# Mutating a minibinder against a bacterial mercury-binding protein

Our starting design was a 70-residue helical minibinder that rested its first and third helices against a bacterial periplasmic mercury ion-binding protein.

Target: MKATLRTVIFAGTLLTTTSAFAGEQTVTLEVSGMTCASCPYIVKQTLAAVDGVTDVEVSFAEKSAVVTYDDSKTEVAALTAATGDMGFPSTVKE

Starting design: SPSERERRRIRRMVRIMRNIIRDMRRRIRRRGGGREAEAALDRMERMLDEIERNQIDARKYMKYFAKNLP

Modelled complex:
């Protein structure tokens, strides 16, 4: 009785190990070069195109982008590389 | 190699801009108008084709594209 219940719980826990508990992260980037009205839109679309990014909030006033991403699919270095490649250098805001 | 990394960067830049243009065109068409806006997008696509074909560094053109989006 007890051993069979323990086995079922173990099988259930295997399903939960595929969950990305530490997968979703939020980072704030300080983004340079947003000097035009459409620049935030391009930065937003650039970051949103990175595989694993689930949300992007760009502030023209703050010169920043708040990015939510799956850290099993991407990393901060890929985010800053993407904006830099498009002519908008960025760094992690501490 | 540096030249291969730069070619990959240019292709990525062009792909992202093409996706932006496609999304913008879809939005304009849903509004039922914007013939001048569509013409601007057509010109940008031709510029992107030239950038990709000739492997031009598009970073210096990003401000131009941003300013001229409809």
């Amino acid at each position: 009785m007890k051993a069979t219940l323990r086995t079922v719980i173990f099988a259930g826990t295997l399903l939960t190990t595929t969950s990305a508990f530490a997968g979703e992260q939020t980072v704030t980037l300080e983004v340079s070069g947003m000097t035009c009205a459409s620049c935030p839109y391009i930065v937003k679309q650039t970051l949103a195109a990175v595989d694993g990014v689930t949300d992007v909030e760009v502030s023209f006033a703050e010169k920043s982008a708040v990015v939510t991403y799956d850290d099993s699919k991407t990393e901060v270095a890929a985010l800053t590389a993407a904006t830099g490649d498009m002519g908008f250098p960025s760094t992690v805001k501490e | 190699s540096p030249s291969e990394r730069e070619r990959r960067r240019i292709r990525r830049m062009v792909r992202i801009m093409r996706n932006i243009i496609r999304d913008m065109r879809r939005r304009i068409r849903r509004r039922g108008g914007g013939r001048e806006a569509e013409a601007a997008l057509d010109r940008m696509e031709r510029m992107l084709d030239e950038i990709e074909r000739n492997q031009i560094d598009a970073r210096k053109y990003m401000k131009y594209f941003a300013k001229n989006l409809p």

Along the binder's first helix, Arg9 and Arg12 formed salt bridges with target Asp85, while Met13, Ile16 and Met17 gathered around target Met86. Further along, binder Ile20 lay against target Tyr41, Ile42 and Gln45, and binder Asp23 hydrogen-bonded to that tyrosine. From the third helix, Met62 reached target Met86, and Ala66 sat against target Ser38 and Cys39.

All the structures and binding effects we will discuss were computed, not measured. Each step mutated the working design, meaning the best one so far, and was compared with it.

## Step 1: R59Y and A66M

The R59Y and A66M variant was predicted to bind the target far worse, and was dropped. On the binder's third helix, Arg59 had leaned on target Asp85 and Gly87, while Ala66 had made a backbone hydrogen bond to target Ser38. The variant could not be placed reliably, so its contacts are unknown. Losing a positive charge near Asp85 may have hurt, as may crowding a methionine into an alanine's space.

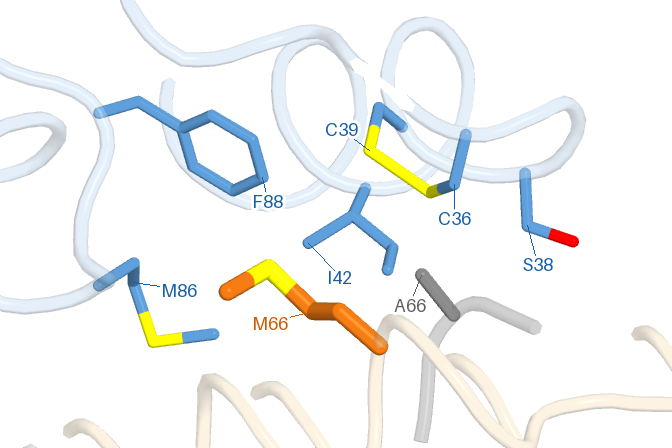
A66M near target Ser38, Cys39 and Phe88, with the old side chain gray, the new one orange and target residues blue. Only one of the repeated predictions is pictured each time, with dashes for its possible hydrogen bonds; the text counts only contacts that most of the models share.

## Step 2: R9K and D23H

Bearing R9K and D23H, the binder had about the same computed binding strength, and neither mutation was kept. Lys9 only grazed target Asp85, without the arginine's salt bridge. His23 kept the hydrogen bond to target Tyr41 and also rested against it. Elsewhere, binder Ile16 reached target Ala49, binder Met17 left target Met86, and binder Ala66 lost its hydrogen bond. Gains and losses may have cancelled.

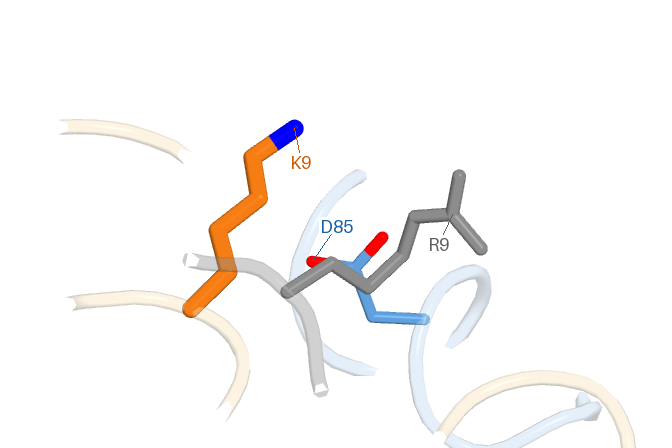
R9K beside target Asp85.

## Step 3: R9N and I16P

Given R9N and I16P, the expected binding was greatly diminished, so the working design stood. Binder Arg9 had paired with target Asp85, and binder Ile16 had touched target Thr46 and Met86. No trustworthy pose emerged for the variant. Asparagine cannot form a salt bridge, and a proline in mid-helix breaks backbone hydrogen bonding, so either could have been responsible.

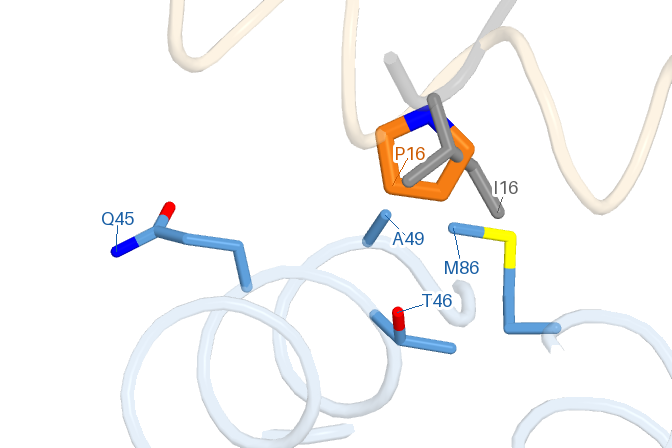
I16P, with the variant laid onto the earlier design's pose, near target Thr46, Ala49 and Met86.

## Step 4: M24E and K63R

Introduced into the binder, M24E and K63R compromised the predicted affinity and were left behind. Met24, on the first helix, had touched target Tyr41, whereas Glu24 found no lasting partner. On the third helix, Arg63 exchanged the lysine's contacts with target Gly33 and Phe88 for a hydrogen bond to the backbone of target Gly87. Perhaps that bond could not repay the lost packing against aromatic residues.

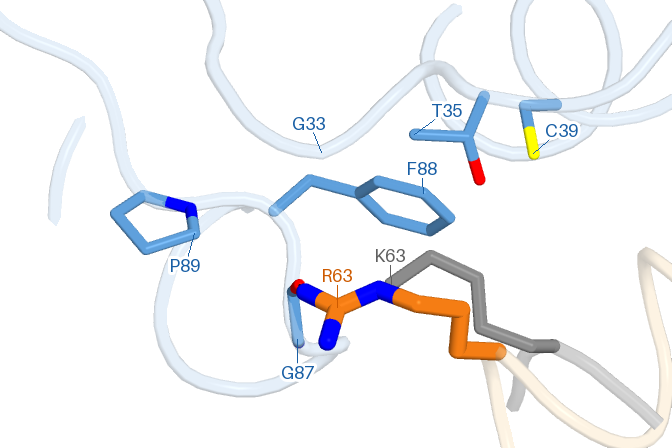
K63R near target Gly33, Gly87 and Phe88.

## Step 5: A58L

For variant A58L, modelled affinity was higher than the working design's, and the mutation was carried forward. Ala58, in the loop just before the binder's third helix, had made no stable contact with the target. Leucine reached target Met86, and binder Ile16 also gained target Ala49. The longer hydrophobic side chain probably helped bury a methionine that the binder already partly surrounded.

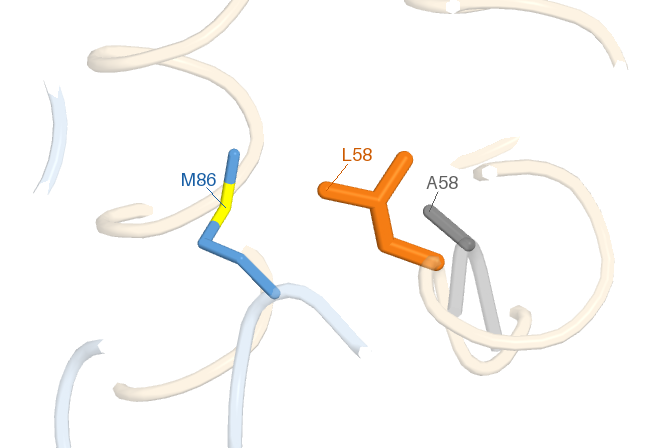
A58L beside target Met86.

## Step 6: L58E and L69F

The L58E and L69F variant was predicted to bind much more poorly, and was discarded. Binder Leu58 had covered target Met86, and Leu69, in the binder's tail, had lain against target Ser38 and Ile42. The new pose was too uncertain to read. A charge beside Met86 seems unfavorable, but the bulkier ring at position 69 may also have fitted badly.

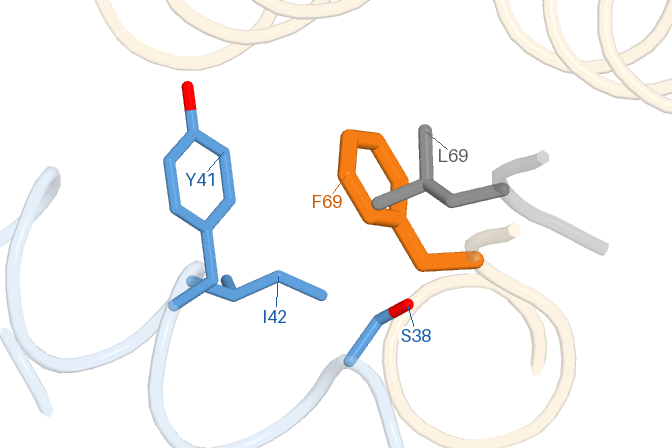
L69F near target Ser38, Tyr41 and Ile42.

## Step 7: R9K and I20M

With R9K and I20M, the binder was computed to hold the target less strongly, and both were set aside. This time Lys9 retained the salt bridge to target Asp85. Met20 touched target Tyr41, Ile42 and Gln45, just as the branched, more rigid isoleucine had. The partners were unchanged, so the contacts do not explain the decline.

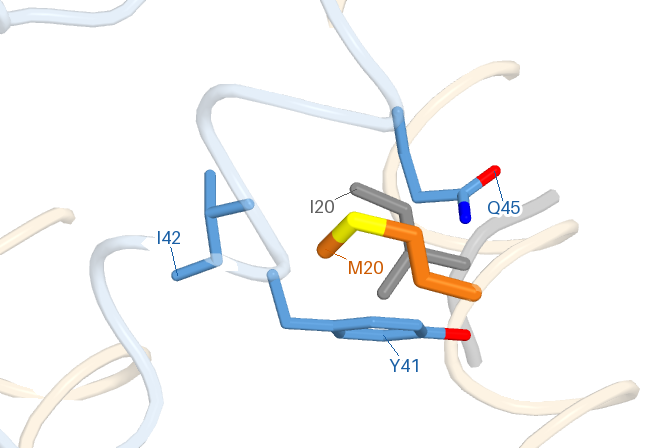
I20M against target Tyr41, Ile42 and Gln45.

## Step 8: I16L and R27Q

Given I16L and R27Q, the expected binding was essentially unaltered, and the working design stayed. Binder position 16 kept its contact with target Met86 while trading target Ala49 for Thr46. Further along the first helix, Arg27 had rested on target Tyr41, and Gln27 hydrogen-bonded to it instead. Both look like even exchanges, although we never saw them separately.

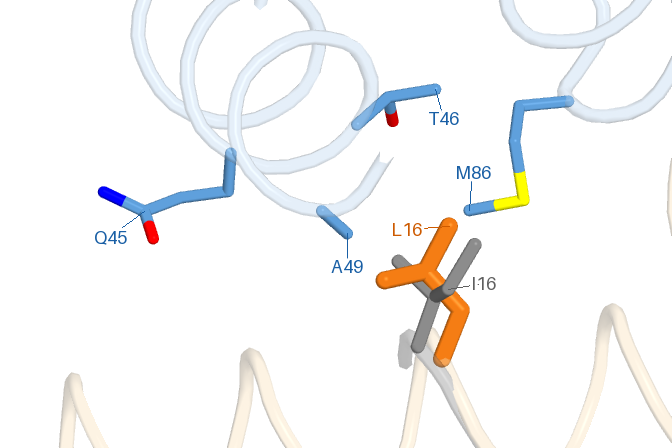
I16L among target Thr46, Ala49 and Met86.

## Step 9: G34D

Introduced alone, G34D roughly conserved the predicted affinity and was not adopted at this step. Binder position 34 lay in the loop after the first helix, where neither glycine nor aspartate steadily touched the target. That presumably explains why a new charge mattered so little.

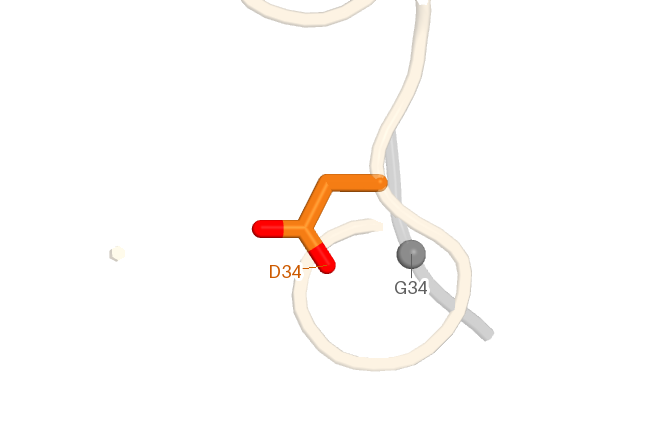
G34D, with no target residue close enough to be drawn.

## Step 10: D23F and L58F

For the D23F and L58F variant, modelled affinity fell far below the working design's, and the pair was rejected. Binder Phe23 lay against target Tyr41 but could not supply the aspartate's hydrogen bond. Binder Phe58 still touched target Met86, as leucine had. Meanwhile, binder Arg9 lost its packing against target Asp85, and binder Ala66 its hydrogen bond to target Ser38. The large rings may have disturbed how the binder sat.

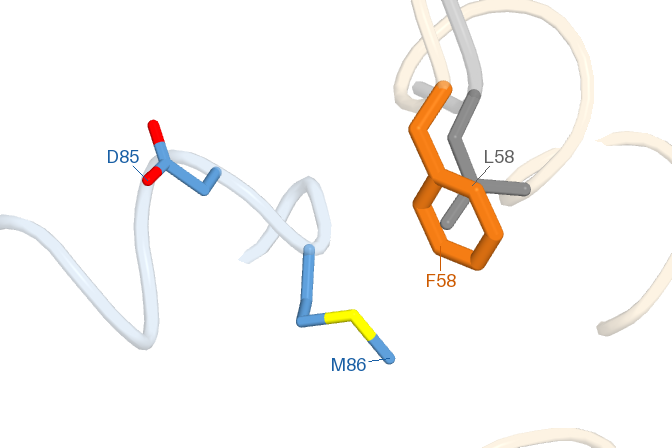
L58F near target Asp85 and Met86.

## Step 11: R59K and K67H

The R59K and K67H variant was predicted to bind better, and both third-helix mutations joined A58L in the working design. Lys59 preserved the positive charge and the contacts with target Asp85 and Gly87. Where Lys67 had only brushed target Ser38, His67 settled against Cys36 in a target loop. That added contact is a plausible reason, but the two mutations were not separated.

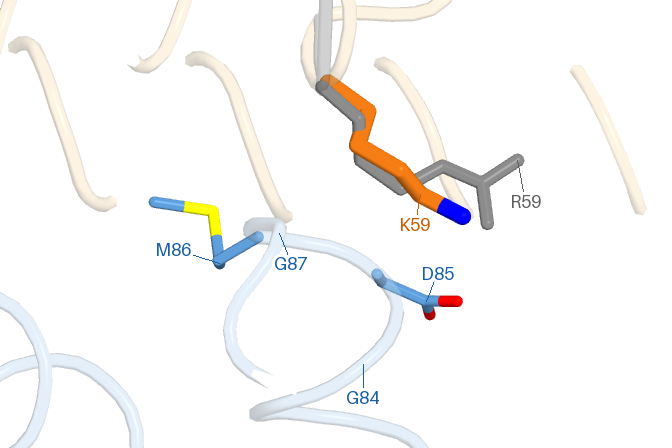
R59K near target Gly84, Asp85 and Gly87.

## Step 12: G34D and K63P

Bearing G34D and K63P, the binder was computed to bind more strongly, and it became the working design. Binder Lys63 had by now no stable target contact, and neither Pro63 nor Asp34 made one. Instead, binder Met62 gained target Phe88, while binder Lys59 lost target Asp85. G34D alone had changed little in an earlier design, which hints that the proline helped, perhaps by reshaping the nearby backbone.

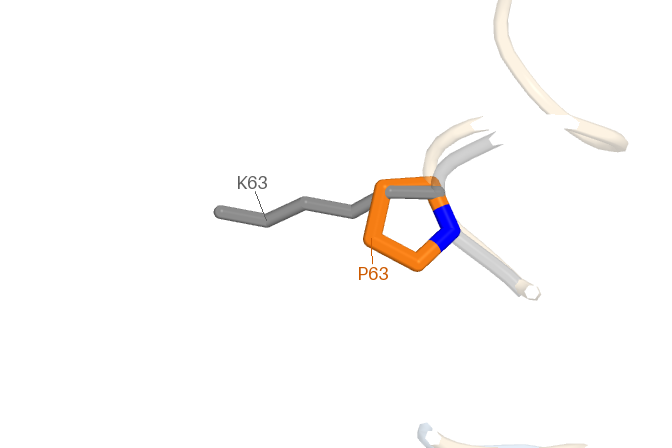
K63P, with no target residue near enough to appear.

## Step 13: M24I and K60P

Given M24I and K60P, the expected binding improved, and both were retained. Binder Ile24 gave up the methionine's contact with target Tyr41, and position 60, on the third helix, had no steady partner before or after. Binder Met62 also lost target Phe88. These contacts do not account for the gain; an effect on the binder's own shape is only a guess.

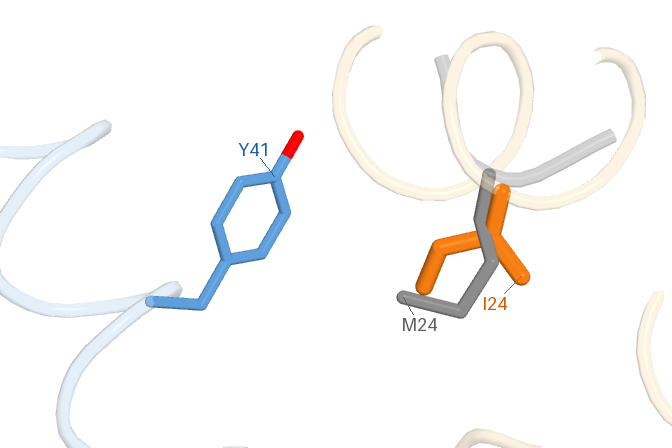
M24I near target Tyr41.

## Step 14: I20Q and A66V

Introduced together, I20Q and A66V severely compromised the predicted affinity, and neither was kept. Binder Gln20 still met target Tyr41 and Ile42 but lost Gln45. Binder Val66 touched target Cys36, Cys39 and Phe88, without the alanine's backbone hydrogen bond to Ser38. Other contacts shifted too: target Ile42, for instance, lost binder Met62 and gained binder Met17. A polar group on a hydrophobic patch, extra bulk at position 66, or both may have displaced the binder.

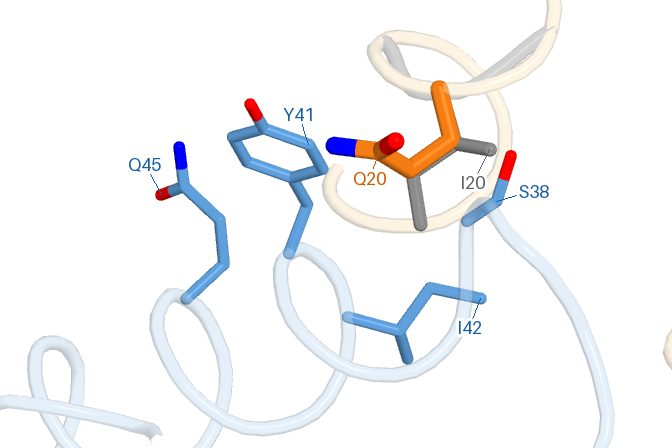
I20Q, with the old binder laid onto the new pose, near target Tyr41, Ile42 and Gln45.

## Step 15: D23S and A66L

For the D23S and A66L variant, modelled affinity was much lower, and the working design held. Binder Ser23 touched target Tyr41 without the aspartate's hydrogen bond. Binder Leu66 reached target Phe88 but lost the backbone bond to Ser38. Binder Ile16, Lys59 and Met62 also parted from target Thr46, Gly87 and Ile42, respectively. Again, a larger residue at position 66 may have wedged the surfaces apart, though the lost bond to Tyr41 could matter too.

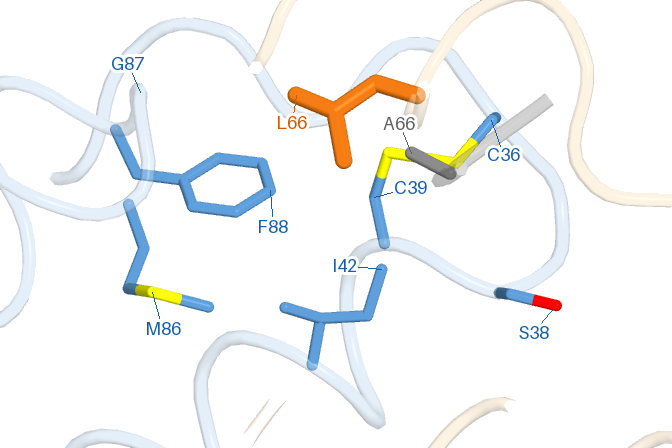
A66L near target Ser38, Cys39 and Phe88.

## Step 16: R9K and M62F

The R9K and M62F variant was predicted to bind far worse, and was dropped. Binder Arg9 had formed its salt bridge with target Asp85, and binder Met62 had spanned target Ile42 and Met86. With no dependable pose for the variant, this step alone could not tell us whether the shorter lysine or the stiffer phenylalanine was at fault.

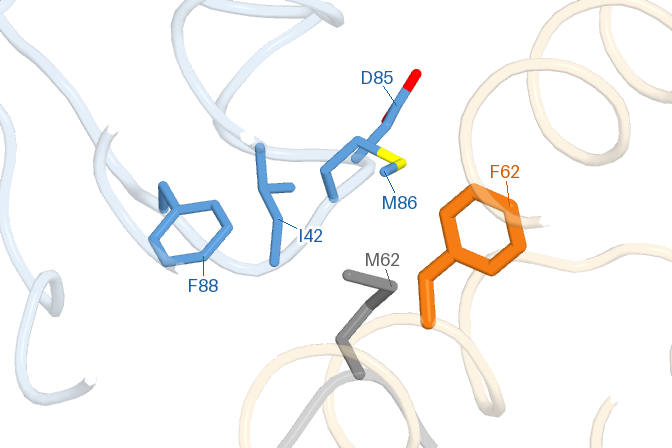
M62F near target Ile42, Asp85, Met86 and Phe88.

## Step 17: M62F

Bearing M62F alone, the binder was computed to bind much less strongly, and the working design remained. Phe62 kept contact with target Met86 but lost Ile42. So this mutation sufficed for a large predicted loss, without R9K. A flexible methionine can probably follow the surface between those residues in a way that a flat ring cannot.

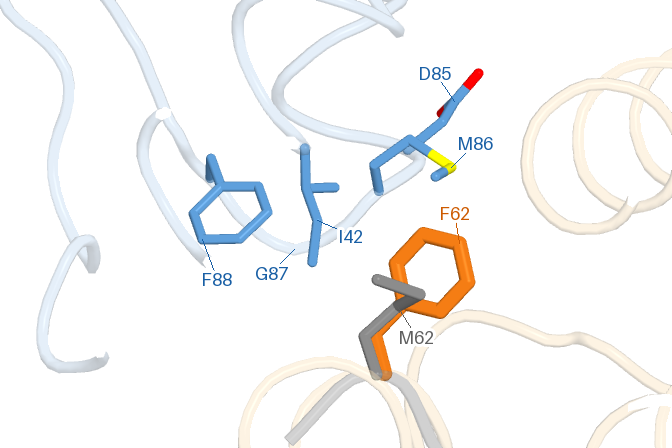
M62F near target Ile42, Met86, Gly87 and Phe88.

## The design with M24I, G34D, A58L, R59K, K60P, K63P and K67H

The best design overall came from step 13. It was predicted to bind far better than the start, and its interface was modelled with confidence.

Final design: SPSERERRRIRRMVRIMRNIIRDIRRRIRRRGGDREAEAALDRMERMLDEIERNQIDLKPYMPYFAHNLP

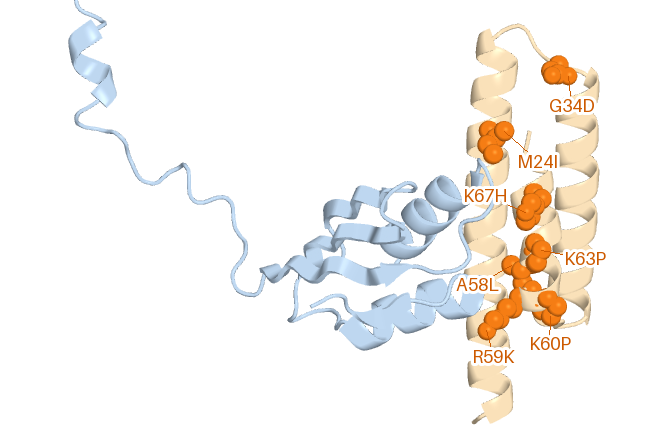
The final complex, with the target pale blue, the binder pale orange and the side chains that differ from the start as orange spheres.

So what does this target want? The predictions favor hydrophobic, non-aromatic side chains around target Met86, supplied here by binder Met13, Ile16, Met17 and Met62. Leucine seemed acceptable at position 16 and helped at 58, although its own contact from 58 did not persist in the final model. Binder Ile20, Met62 and Leu69 extended the hydrophobic cover over target Ile42.

Around that core, the predictions favor positive side chains at binder positions 9, 12 and 59 near target Asp85, and a hydrogen-bonding partner for target Tyr41 at position 23, such as aspartate or perhaps histidine. They also favor a small residue at 66 whose backbone can reach target Ser38, with histidine at 67 well placed against target Cys36.

The clearest thing to avoid is phenylalanine at binder position 62. Larger residues at 66, proline at 16, methionine or glutamine at 20, and glutamate or phenylalanine at 58 all accompanied predicted losses, though always alongside another mutation. Proline has to be judged by its location: it is suspect in the middle of the first helix, yet the predictions favored designs carrying it at 60 and 63, where it made no steady contact with the target.